Interviewer: The target is Veg protein from the Terrabacteria group: MLVIPAKDHYNTESIKNALKPHLGKIVKIKYNLGRNKFETYEAKIIKMYNCVFLIELTENKNIKSFSYADIITKTIKIYE

The starting design is a 68-residue minibinder: SISEIFIILIEIVMENIKSQELKEKVLYRISRTMNYISDNEEKLSSAEKIYLLMQAIKMVKKALEEDQ

How does it sit?

Designer: Two helices lie against the target's strands and a loop. On helix 1, I7 meets target L54, while I10, E11 and M14 gather around target Y49. On helix 2, L27 touches target C51 and V52, S31 and N35 hydrogen-bond to target S65, and D39 pairs with target K64. All structures and binding outcomes here are computed, not measured.

Interviewer: Call the best design so far the parent. Where does M14I+N35Y stand against it?

Designer: Far behind in predicted binding. In the parent, M14 rests on target Y49 and N50, and N35 bonds to the backbone of target S65. The variant has no reliable pose. A bulky ring may not replace that small amide, but either edit could be responsible.

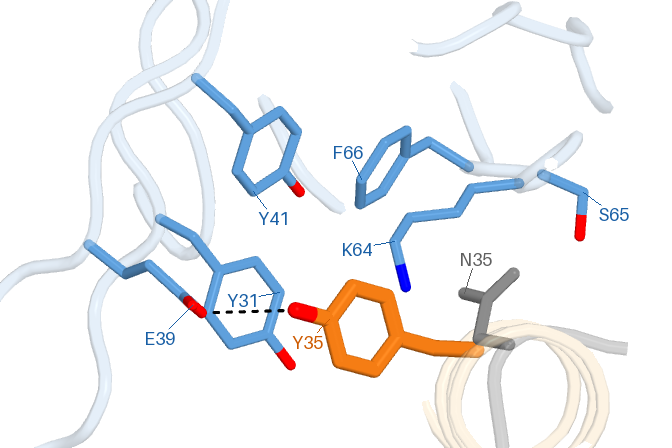
N35Y is shown near target Y31, K64, S65 and F66, with the old side chain gray, the new one orange and target residues blue. Here and below, any dashes link polar atoms that lie close in one sampled model; only those that persist from model to model count as bonds in the text.

Interviewer: Is E11D+M34L better, worse or the same?

Designer: Better, by prediction, so it becomes the parent. The shorter D11 keeps the hydrogen bond to target Y49 and adds a salt bridge to target K47. Position 34 moves from target S65 to I63 and K64, though L27 loses its contacts. Both charge pairing and repacking may help.

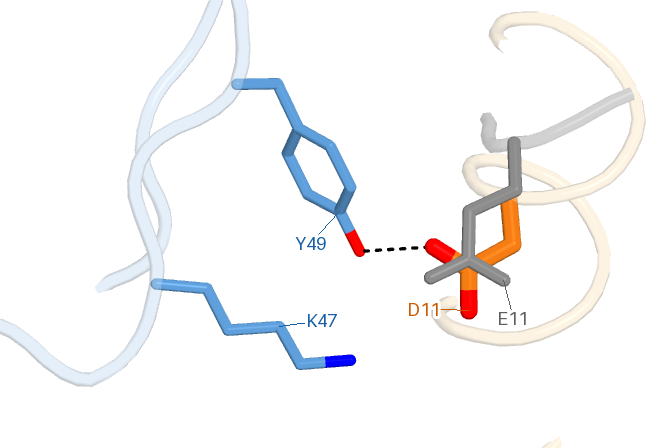
E11D is shown with target K47 and Y49.

Interviewer: Suppose S31N+I57L is present. Is the binder poorer?

Designer: No, it is predicted to be about as good, and the parent stays. N31 keeps the bond to target S65 and reaches target F66, while position 57 remains off the interface. The pose shifts, and E4 replaces D11 as the partner of target K47, so gains may offset losses.

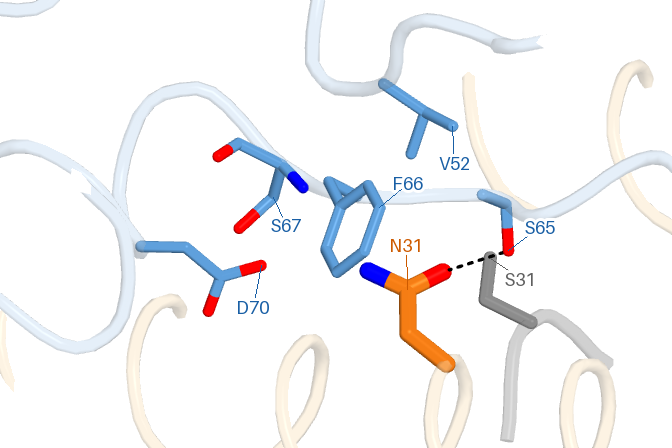
S31N is shown with target V52, S65, F66 and S67.

Interviewer: Does S31N+E66A give the target a stronger partner?

Designer: No, a far weaker one is predicted, with no dependable pose. The parent's S31 bonds to target S65, but its E66 has no steady contact. Since S31N is tolerated alongside I57L, the contacts don't explain this.

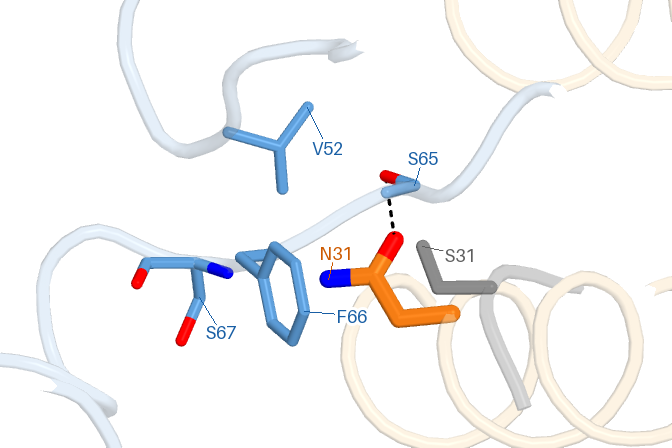
S31N appears beside target V52, S65, F66 and S67.

Interviewer: Where does D39E+E41Y stand?

Designer: Far behind the parent, as modelled. E39 keeps the salt bridge to target K64, but Y41 only grazes target N62, where E41 makes a hydrogen bond. S38 loses its bond to that residue too, so weaker polar anchoring may be the cost.

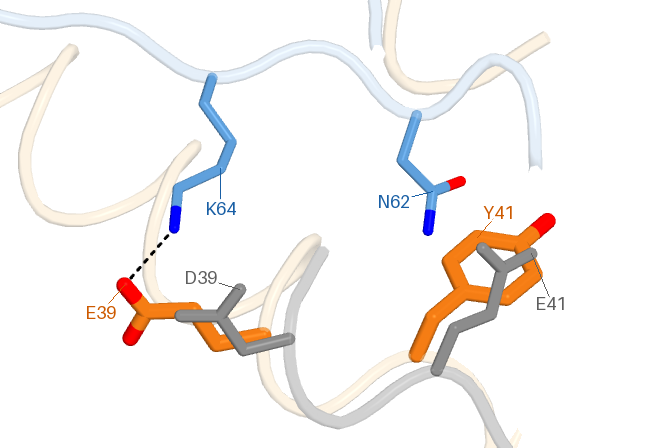
D39E+E41Y is shown with target N62 and K64.

Interviewer: Is M14I+S31L+L34Q+N35I better, worse or the same?

Designer: Far worse in prediction, with no convincing placement. Leucine and isoleucine side chains cannot hydrogen-bond to target S65 as S31 and N35 do, and glutamine puts a polar group where L34 meets target I63. Any of the four edits could contribute.

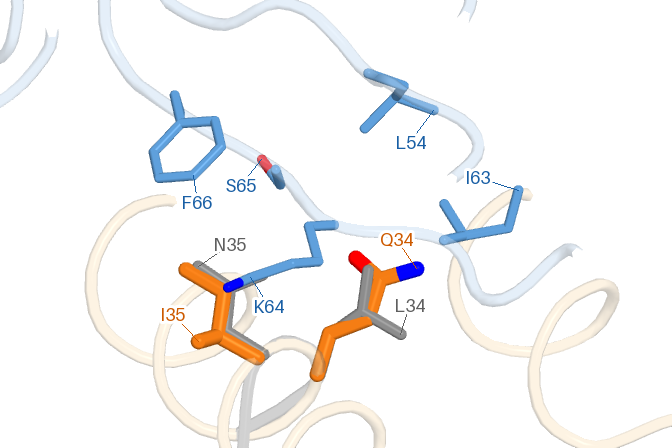
L34Q and N35I are overlaid on the parent's pose near target I63, K64 and S65.

Interviewer: With I8Y+Q20G+L34V+E41D, is the binder poorer?

Designer: No, it is predicted to be better, and all four edits carry forward. The smaller V34 still meets target I63 and K64, L27 regains target C51 and V52, and I10 takes over target L54 from I7. D41 only brushes target N62, S38 loses its hydrogen bonds, and positions 8 and 20 make no steady contact. Valine may let the helix settle differently, but nothing isolates it. Loosening the hold on target N62 is evidently tolerable here.

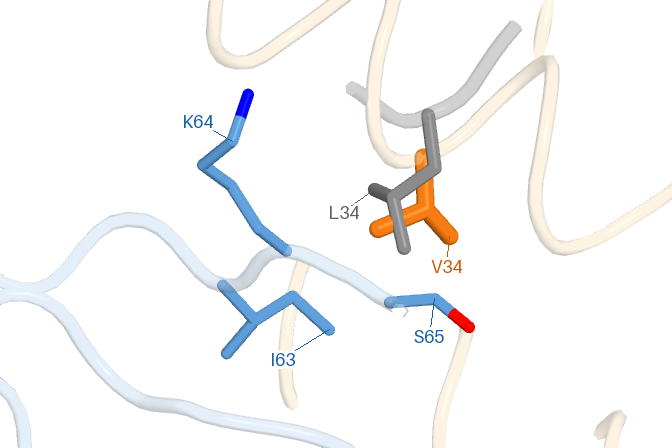
L34V is shown with target I63, K64 and S65.

Interviewer: Does I7Q+Y28F make a stronger partner?

Designer: No, a much weaker one, as computed. Q7 still touches target I63, but sets a polar amide against hydrocarbon. F28 keeps target V52 and S67 while losing target C51, and M14 and E24 also lose contacts on that loop. Tyrosine's hydroxyl may help seat this region.

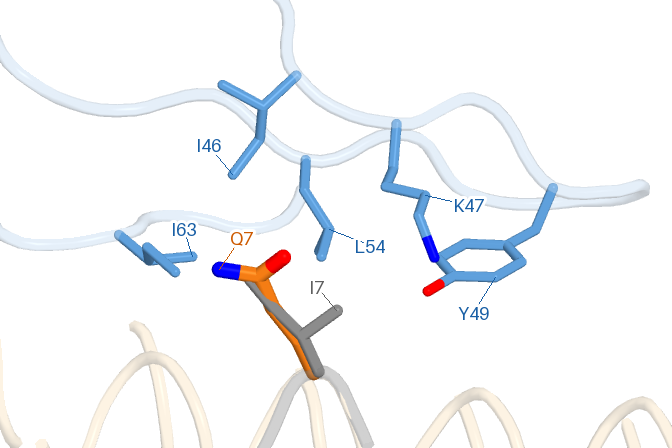
I7Q is shown with target K47, Y49, L54 and I63.

Interviewer: Where does S3A+I7L+I10P+D39S fall?

Designer: Far behind in prediction, without a trustworthy pose. Proline probably disrupts helix 1 where I10 lies against target Y49 and L54, and serine lacks the charge that pairs D39 with target K64.

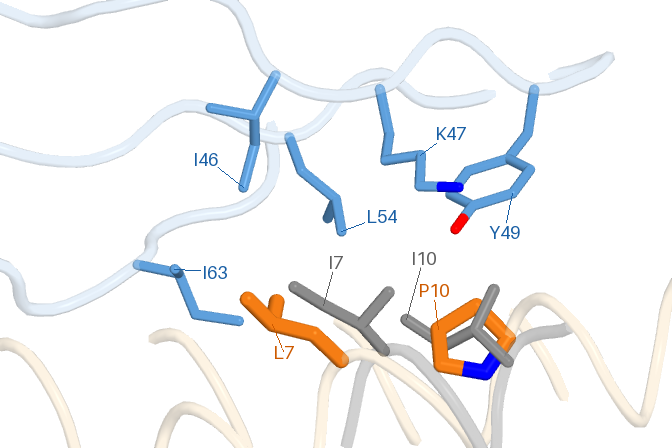
I7L and I10P are overlaid on the parent's pose near target Y49, L54 and I63.

Interviewer: Is Y28L+N35M better, worse or the same?

Designer: Predicted binding is far worse, and the placement is uncertain. Leucine may be too small to span target C51, V52 and S67 as Y28 does, and methionine lacks an amide for the backbone of target S65.

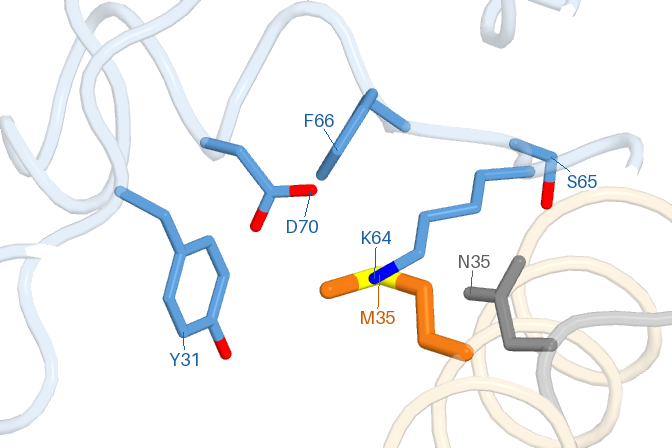
N35M is shown with target K64, S65 and F66.

Interviewer: Suppose the design carries S3I+D11E. Is it poorer?

Designer: Yes, far poorer in prediction, with no settled pose. The parent's S3 touches target I63, and D11 bridges target K47 and Y49. Both replacements are larger, but the starting design accommodates E11, so crowding at position 3 is a plausible suspect.

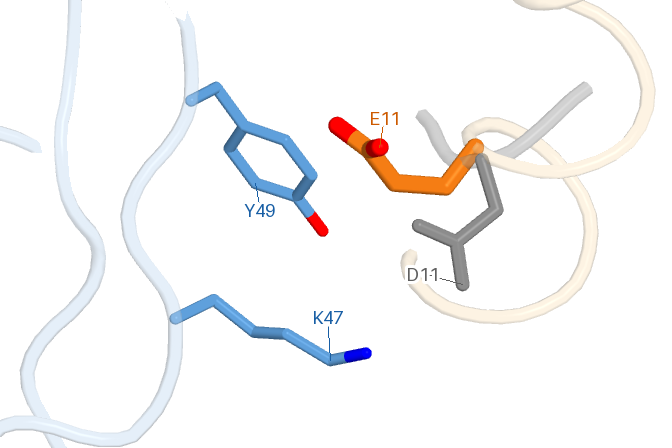
D11E is overlaid on the parent's pose beside target K47 and Y49.

Interviewer: Does I2L+I10N give a stronger partner?

Designer: Yes, a stronger one is predicted, and it becomes the parent. Position 2 stays off the interface, while N10 keeps target Y49 and releases target L54. S31 gains a bond to the backbone of target S65, which may outweigh some packing lost by L27 and N35.

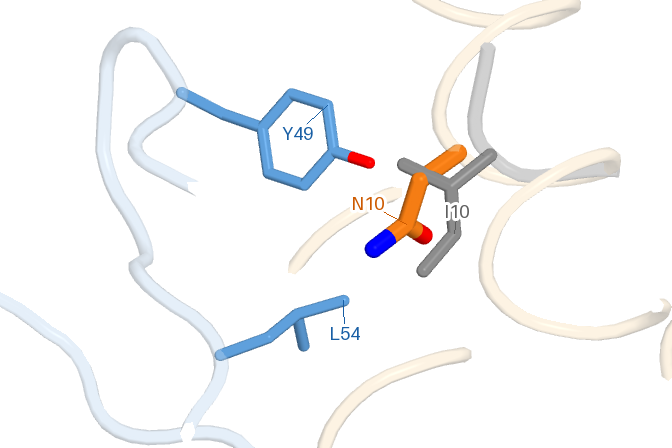
I10N is shown with target Y49 and L54.

Interviewer: Where does S3V+V34L stand?

Designer: Far behind, as modelled. V3 still touches target I63. V34 spans target I63, K64 and S65, whereas L34 reaches only the first, and D41 loses the bond it makes to target N62 in this parent. Leucine appears in an earlier parent, so its fit may depend on context, or V3 may be the problem.

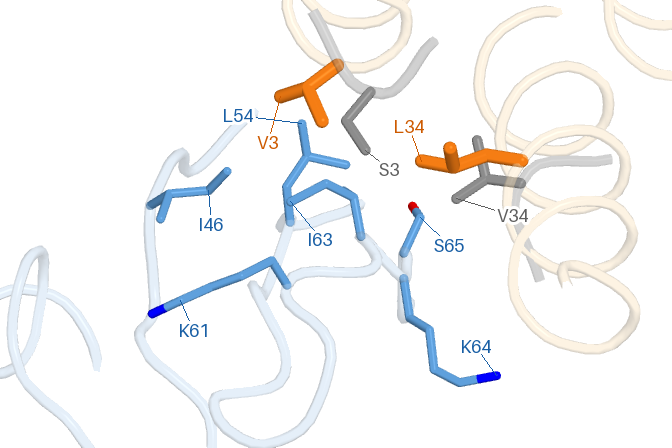
S3V+V34L is shown with target K61, I63, K64 and S65.

Interviewer: Is Y28R+S31N better, worse or the same?

Designer: Far worse, by prediction. R28 only skims target C51, giving up the ring's broad contact. N31 touches target S65 without either of serine's hydrogen bonds. Both losses plausibly matter.

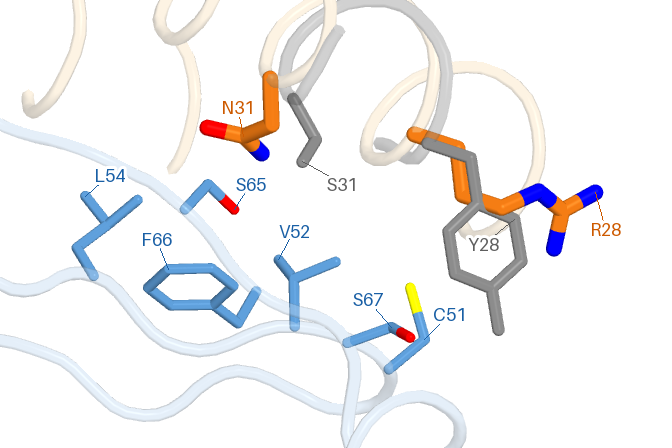
Y28R+S31N is shown with target C51, V52, S65 and S67.

Interviewer: Would I7L+N10Y+L27S+S38N make a poorer binder?

Designer: Yes, a much poorer one is expected. In the parent, I7, N10 and L27 meet target K47, Y49 and C51 respectively. Added bulk at 10 and lost hydrophobic surface at 27 may hurt, but there is no reliable pose to show it.

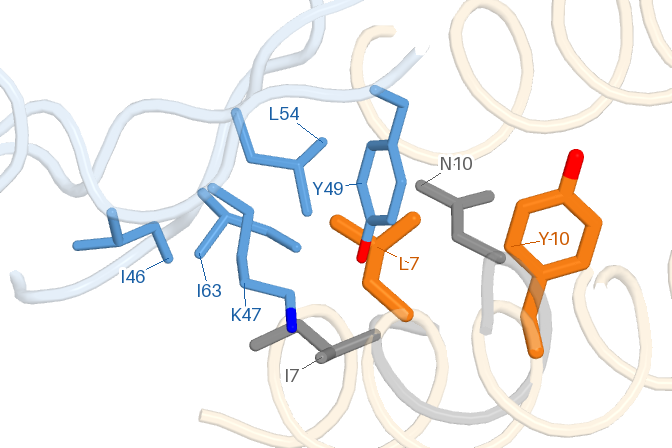
I7L and N10Y are overlaid on the parent's pose near target K47, Y49 and L54.

Interviewer: Does S3E+N10Y+M14L+N35H make a stronger partner?

Designer: No, a far weaker one in prediction, with no clear placement. The edits alter residues touching target I63, Y49, N50 and S65 all at once, so the cause cannot be separated.

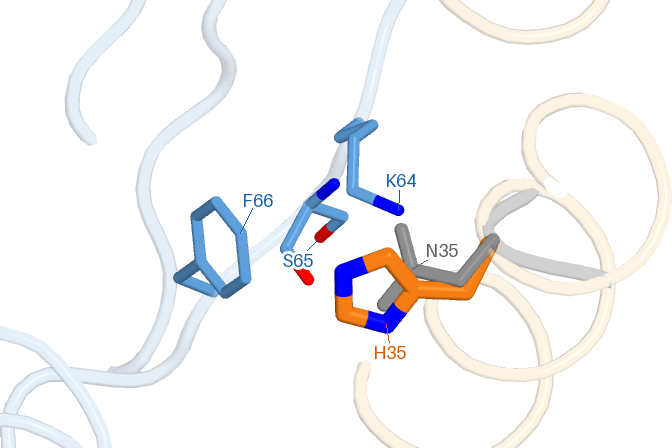
N35H is overlaid on the parent's pose beside target K64, S65 and F66.

Interviewer: Where does L27F+S31Q+N35E+S38F stand?

Designer: Far behind in predicted binding, and its pose is unresolved. Both hydrogen-bonding partners of target S65 get longer, and phenylalanines arrive on either side of them. That bulk may hold helix 2 off the strand.

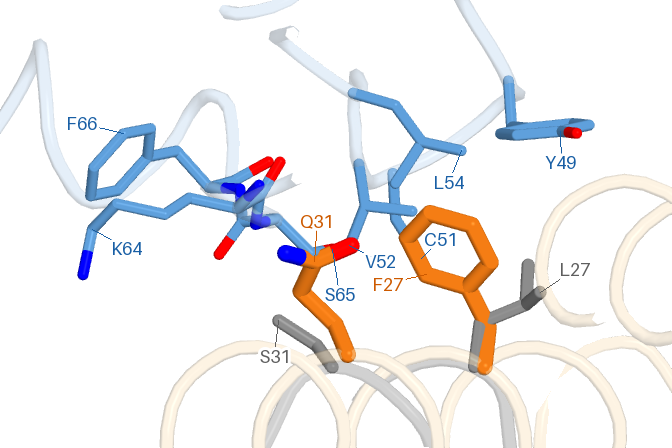
L27F and S31Q are overlaid on the parent's pose near target C51, V52 and S65.

Interviewer: Is S3D+F6W better, worse or the same?

Designer: Far worse, as computed. D3 still meets target I63, while W6 loses the faint contact F6 has there. The pose shifts, and D41 loses its bond to target N62. A charge against isoleucine may be unfavorable, though uncharged edits at 3 also accompany large losses.

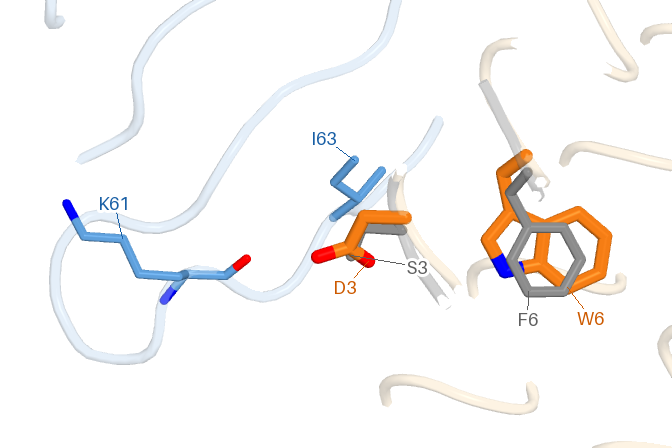
S3D+F6W is shown with target K61 and I63.

Interviewer: Which design is best overall?

Designer: The one carrying I2L+I8Y+I10N+E11D+Q20G+M34V+E41D, predicted to bind far better than the start: SLSEIFIYLNDIVMENIKSGELKEKVLYRISRTVNYISDNDEKLSSAEKIYLLMQAIKMVKKALEEDQ

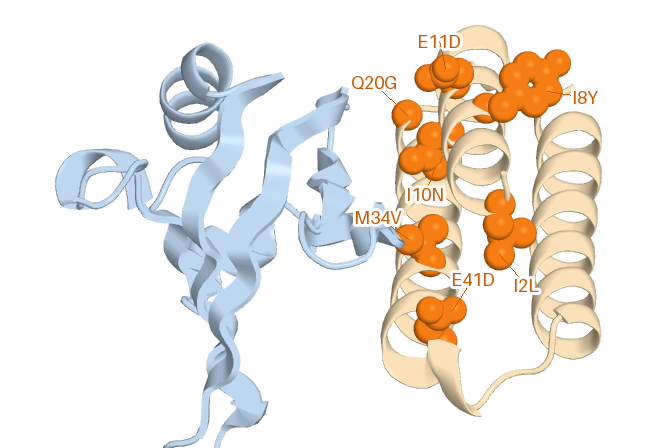
The final complex shows the target in pale blue and the binder in pale orange, with side chains that differ from the start as orange spheres.

Interviewer: What does this target want from a binder?

Designer: On helix 2, the predictions favor small hydrogen-bonding side chains, S31 and N35, against target S65, with a compact V34 over target I63 to S65. They favor L27 against target C51, the Y28 ring across target C51, V52 and S67, and acidic D39 and D41 facing target K64 and N62.

On helix 1, they favor a small S3 beside target I63, a hydrophobic I7, a short acid at 11 for target K47 and Y49, and N10 and M14 around that tyrosine.

They argue against proline within helix 1, extra bulk facing the strand, and replacing S3, M14, Y28 or N35. Every design combines edits, so these are predicted patterns rather than isolated effects.